Design review of a minibinder against a bacterial peroxidase

The target is a bacterial peroxidase, possibly a single domain of it: MLKDAASAPLAAPELALIRYSQDLTRDPAGSSGTRVEALRASGFDDAAILAATEITAYFNFVNRIAHGLGVELEGDPS

The starting binder is: SPPGKMNAATVILLFVGLAVETNGLDPKVAEYAYRVIKENEGADPVELLKVVYEIIRKDFIDNGREKDAKIDDAQYYVIKIFVKIFQ

Co-folded model of the target and the binder:
């Protein structure tokens, strides 16, 4: 069994998109104009940037609700 | 030529990256998941997403992280909608 997975064969635009979603997750108040321009520089059109943003937002929406309500502790307001 | 379009495989890549950032998925498991995605881009993307989801979920369960597995379940349903839109 490998100690680590082999390096992911991700293209530079794919890495940029992943970085965008992670940066937006980590620091939603950060410089959005700079992040969007970095995606444009990687070749993404506005529809793709919007989709990436929506996917990120929905992922975090679920995350926030689940952690806020304690998925495994239904009815526990503490 | 620049690959600027969202497609189903890219949505699945985002799912993995977001699992790392929001749910603490082990980056080595994520690397394996990325390889699976790239090696199978010609497959049915809904089935590929299911395989990737099961990799992530199994790792959470094997490490006693049942809450993260349940959050991943809910996020998977949302991501599947986007995969269907972009397939």
């Amino acid at each position: 069994m490998l100690k680590d997975a082999a390096s992911a064969p991700l293209a530079a635009p794919e890495l940029a998109l992943i970085r965008y979603s992670q940066d937006l997750t980590r620091d939603p108040a950060g410089s959005s104009g700079t992040r969007v321009e970095a995606l444009r520089a990687s070749g993404f059109d506005d529809a793709a940037i919007l989709a990436a943003t929506e996917i990120t937002a929905y992922f975090n929406f679920v995350n926030r609700i689940a952690h806020g309500l304690g998925v495994e502790l239904e009815g526990d307001p503490s | 030529s620049p690959p600027g379009k969202m497609n189903a495989a890219t949505v699945i890549l985002l799912f993995v990256g977001l699992a790392v950032e929001t749910n603490g998925l082990d980056p080595k498991v994520a690397e394996y998941a990325y390889r699976v995605i790239k090696e199978n881009e010609g497959a049915d993307p809904v089935e590929l997403l299911k395989v990737v989801y099961e990799i992530i979920r199994k790792d959470f369960i094997d490490n006693g992280r049942e809450k993260d597995a349940k959050i991943d379940d809910a996020q998977y349903y949302v991501i599947k909608i986007f995969v269907k839109i972009f397939q």

Every structure and binding outcome described here comes from computation rather than experiment.

Judged against the starting design, E31H confers no change in predicted binding. On binder helix 2, Glu31 only grazes the target's Ser7 and Ala8, while histidine settles against Ala8. Elsewhere the binder loses contacts with Pro13 and Asn63, and the starting design remains the incumbent.

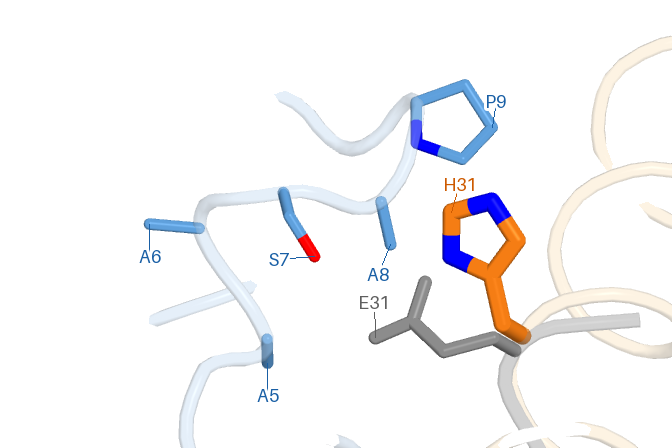
E31H near target Ser7 and Ala8, with the old side chain gray, the new one orange and target residues blue. The close-ups each come from a single predicted structure, whose polar contacts are dashed; the text counts only contacts that most of the models share.

For the P3H variant, the interface is predicted to bind no differently. Pro3, in the binder's opening loop, rests on the target's Pro13, whereas histidine merely brushes Ser42 and Gly43. Binder Gly4 loses its backbone hydrogen bond to Asp45, and Thr10 meets Leu17. The proline contact appears dispensable.

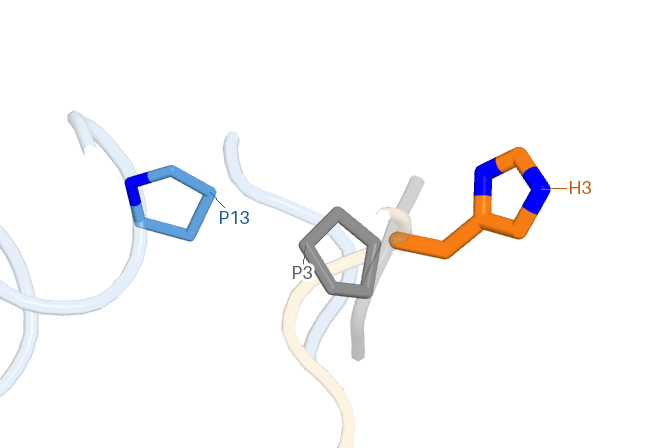
P3H beside target Pro13.

If K38F is made, binding is likely to be poorer. Lys38, on binder helix 2, lies against the target's Pro9, Leu10 and Glu14, forming a salt bridge with the last. Phenylalanine reaches Ala8 and Pro9 instead. The ring probably cannot repay the loss of the charge pair and the Leu10 packing, so the lysine stays.

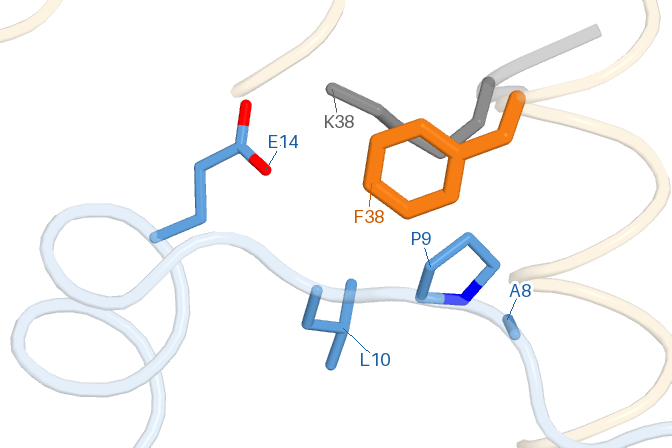
K38F with target Ala8, Pro9, Leu10 and Glu14.

The E21Y variant is modelled to engage the target less strongly than the incumbent. Glu21, on binder helix 1, packs against the target's Gln22, Thr25 and Arg26 and pairs with the arginine's charge. Tyrosine keeps those neighbors without the salt bridge. That loss may contribute, but so may the difficulty of fitting a bulky, rigid ring here.

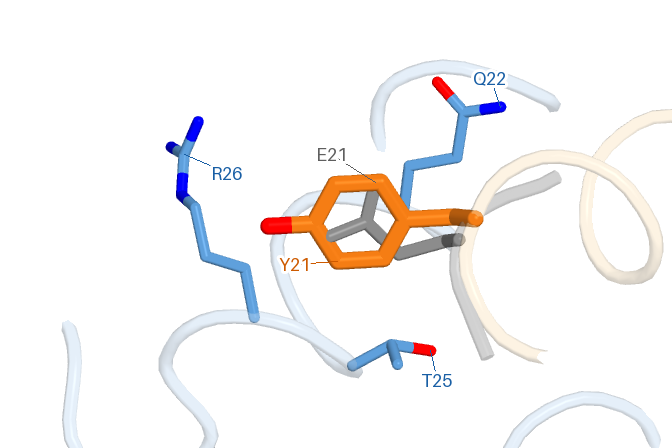
E21Y facing target Gln22, Thr25 and Arg26.

Relative to the incumbent, E66A leaves predicted binding about the same. Neither glutamate nor alanine at this position on binder helix 4 holds a steady contact with the target, which may be why removing the charge matters so little.

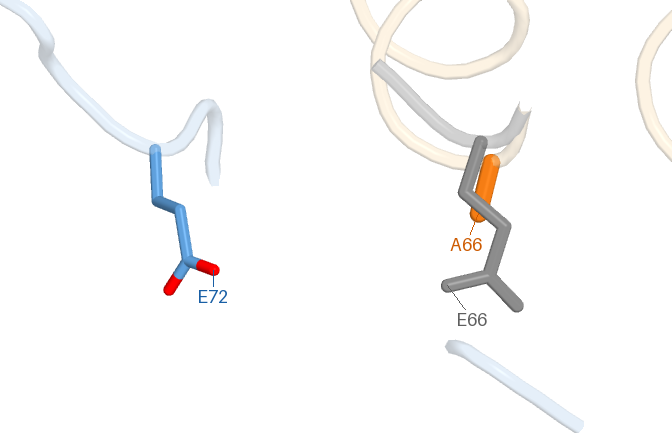
E66A shown with target Glu72.

With F82L, the interface is expected to bind worse. Phe82, on binder helix 4, spreads across the target's Glu54, Ile55 and Tyr58, but leucine reaches only Ile55. Binder Phe86 also loses touch with Ala51. The inference is that this patch needs a broader side chain than leucine.

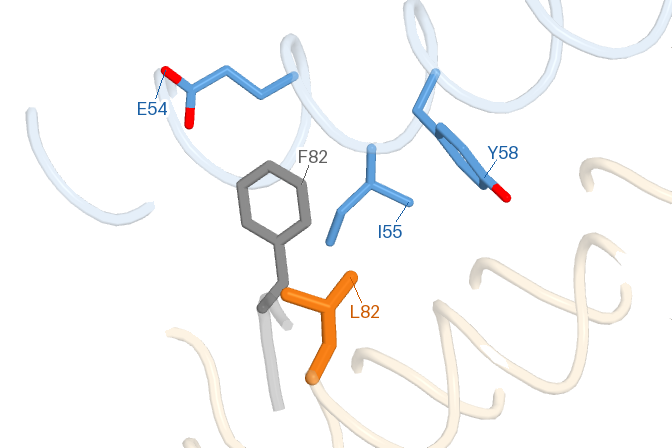
F82L against target Glu54, Ile55 and Tyr58.

If P3L is made, binding is likely to be comparable. Leucine keeps the proline's contact with target Pro13 and adds Phe44, while binder Lys70 loses its salt bridge to Glu72. With histidine also tolerated, position 3 seems to have little influence, and Pro3 is retained.

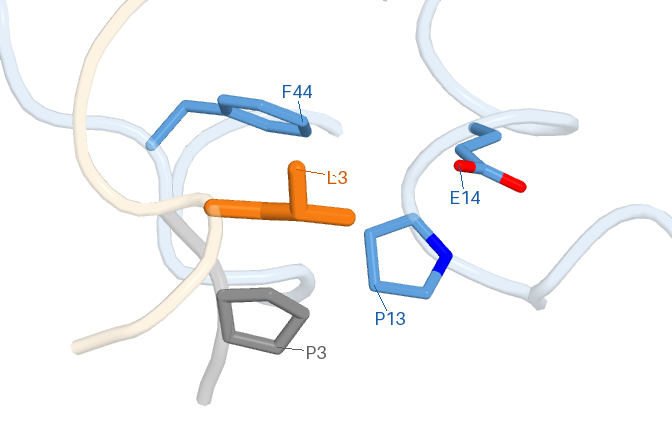
P3L near target Pro13, Glu14 and Phe44.

The Y32V variant is predicted to engage the target about as strongly as the incumbent. Tyr32 sits on binder helix 2 with no lasting target contact, and valine makes none either, consistent with a position outside the interface.

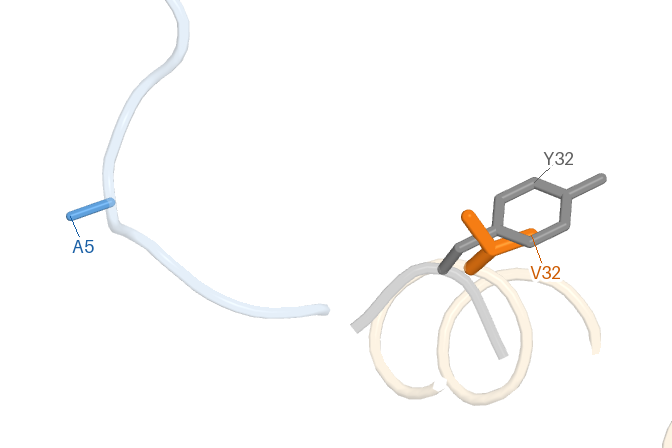
Y32V shown with target Ala5.

Judged against the incumbent, G4I confers improved predicted binding. Gly4, in the binder's opening loop, offers only a backbone hydrogen bond to the target's Asp45. Isoleucine keeps it, adds another to the backbone of Gly43, and packs against Pro13, Gly43 and Phe44. A side chain here plausibly covers exposed nonpolar surface and steadies a flexible loop. The gain comes even though binder Pro3 leaves Pro13, Thr22 loses a hydrogen bond to Asn63, and Lys70 loses its salt bridge to Glu72. This variant becomes the incumbent.

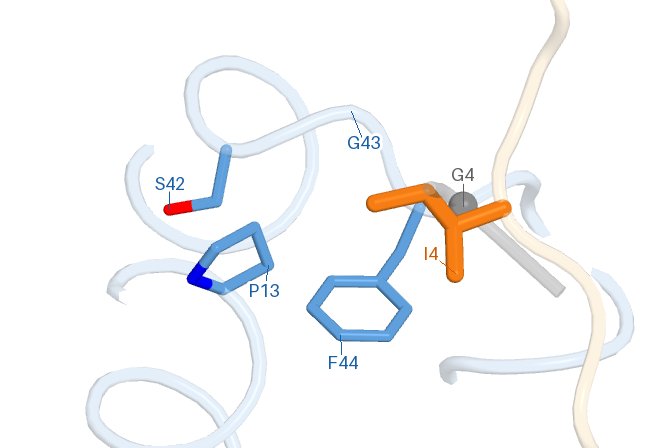
G4I among target Pro13, Ser42, Gly43 and Phe44.

For the T10L variant, the interface is computed to bind better. Thr10, on binder helix 1, only skims the target's Leu17 in the incumbent, whereas leucine packs against it. A longer, wholly nonpolar side chain is presumably a better partner for that hydrophobic residue than a short one bearing a hydroxyl. The change is carried forward with G4I.

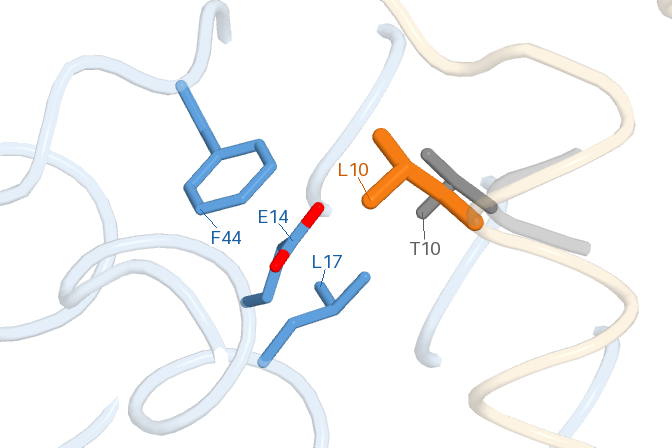
T10L near target Glu14, Leu17 and Phe44.

If A19V is made, binding is likely to be stronger. Ala19, on binder helix 1, hardly reaches the target's Phe59, and valine packs against it, probably filling a small gap beside the ring. Binder Met6 gains contact with Leu17 and Val78 with Val62, while Thr22 leaves Thr25, Ile71 leaves Ala66, and Asn23 loses its hydrogen bond to Asn63. The benefit may therefore include some resettling of the interface. A19V joins G4I and T10L in the incumbent.

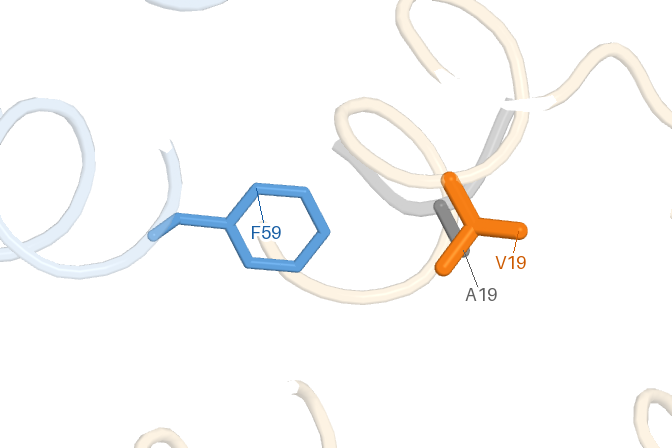
A19V beside target Phe59.

The I4R variant is expected to engage the target as strongly as the incumbent. In the binder's loop, arginine preserves the isoleucine's packing on target Pro13, Gly43 and Phe44 and its backbone bonds, and adds a hydrogen bond to the Ser42 backbone. Binder Met6 loses Leu17. Arginine's long aliphatic stem can apparently stand in for a hydrophobic side chain, but with no net gain, Ile4 stays.

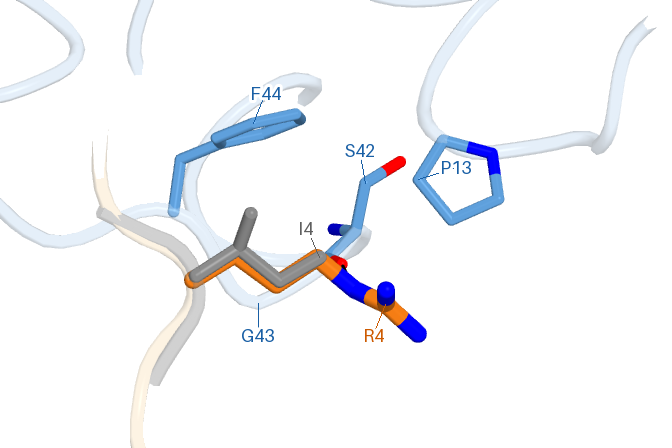
I4R among target Pro13, Ser42, Gly43 and Phe44.

Compared with the incumbent, E31D makes no appreciable difference to predicted binding. Binder Glu31 now touches the target's Ser7 and lies near the like-charged Asp4, and the shorter aspartate withdraws from both. The lost packing and relieved repulsion may cancel, or both may be minor at this edge of the interface.

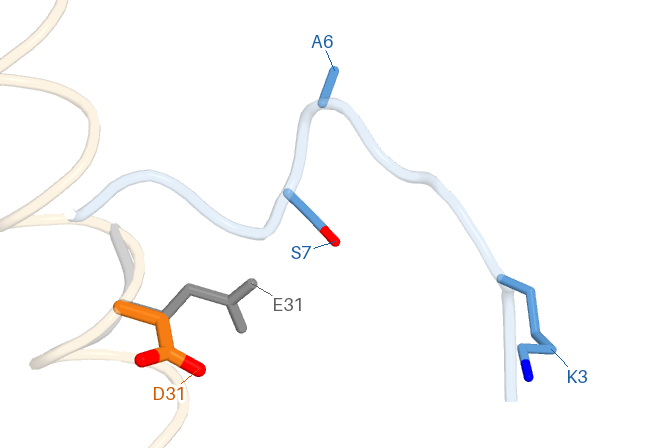
E31D near target Lys3, Ala6 and Ser7.

For the I79L variant, the interface is modelled to bind no differently. Isoleucine and leucine both pack against the target's Phe59 from binder helix 4. They match in size and hydrophobicity, and the position of the branch seems unimportant.

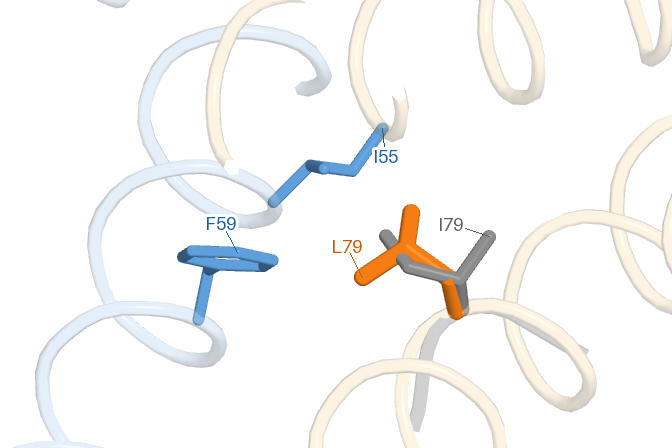
I79L with target Ile55 and Phe59.

If E21L is made, binding is likely to be comparable. On binder helix 1, leucine keeps the packing against target Gln22 and Thr25 but gives up Arg26, salt bridge included. The charge pair thus looks dispensable in this incumbent. Tyrosine's earlier penalty may owe more to its shape than to the missing charge, although it was tried on a different background. Glu21 is kept.

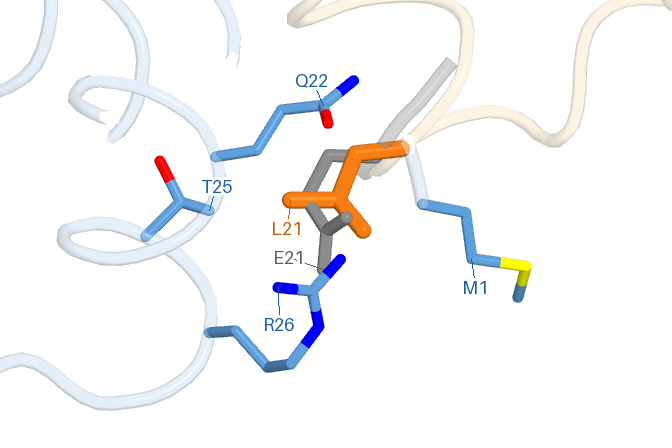
E21L facing target Gln22, Thr25 and Arg26.

The F82W variant is predicted to engage the target about as well as the incumbent. Binder Phe82 here covers the target's Ile55 and Tyr58, while tryptophan covers Glu54 and Ile55. Set beside the poorer leucine variant, this suggests that a broad aromatic surface matters more than contact with Tyr58 in particular.

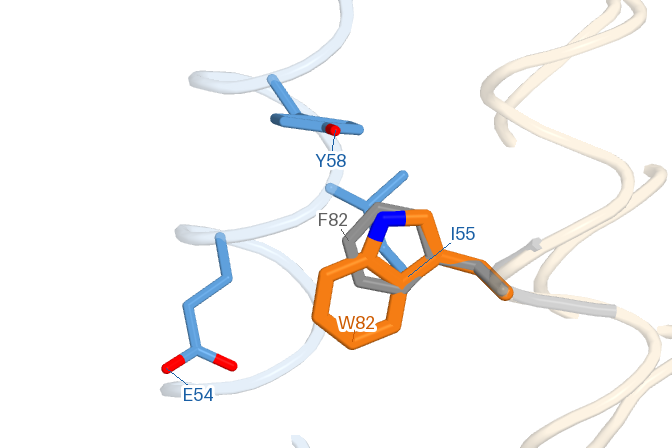
F82W against target Glu54, Ile55 and Tyr58.

Judged against the incumbent, F86W confers no change in expected binding. At the end of binder helix 4, either ring rests on the target's Ala51, and with tryptophan binder Met6 loses contact with Leu17. The larger ring finds no new partner, and Phe86 stays.

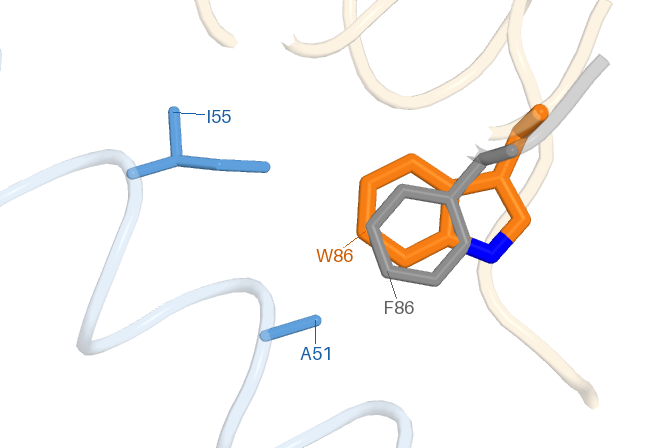
F86W near target Ala51 and Ile55.

The best design overall carries G4I, T10L and A19V. It is predicted to bind far better than the starting design, and its interface is modelled with confidence.

Its sequence is: SPPIKMNAALVILLFVGLVVETNGLDPKVAEYAYRVIKENEGADPVELLKVVYEIIRKDFIDNGREKDAKIDDAQYYVIKIFVKIFQ

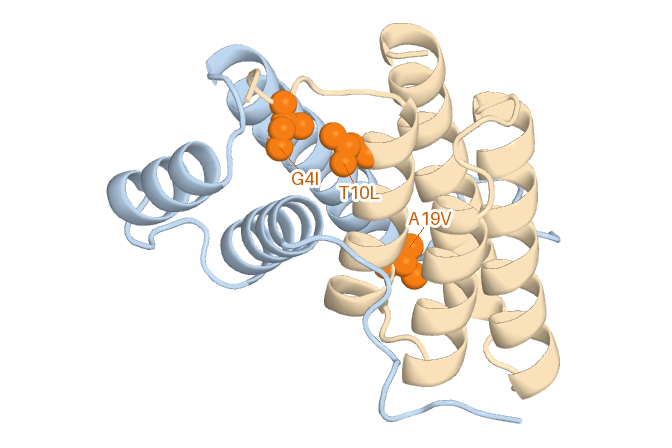
The final complex, with the target pale blue, the binder pale orange and side chains that differ from the start as orange spheres.

The predictions favor a binder that closely covers the target's hydrophobic helical surface around Leu17, Ala51, Ala52, Ile55, Tyr58 and Phe59. Binder Met6, Val11, Leu14, Phe15, Leu18 and Val78 line this surface, though none was varied. The gains come from enlarging small residues that fall short of the target. Position 10 favors leucine against Leu17, and position 19 valine against Phe59. Position 4 favors a side chain such as isoleucine or arginine that can lie on Pro13 and Phe44 while the backbone pairs with Gly43 and Asp45.

On the rest of the binder, the predictions favor a large aromatic at 82 over Ile55 and lysine at 38 opposite Glu14. Isoleucine or leucine serves at 79, glutamate or leucine at 21, and either ring tried at 86. The changes to avoid are shrinking Phe82 to leucine, replacing Lys38 with phenylalanine and putting tyrosine at 21. Those tried at positions 3, 31, 32 and 66 offer no predicted advantage.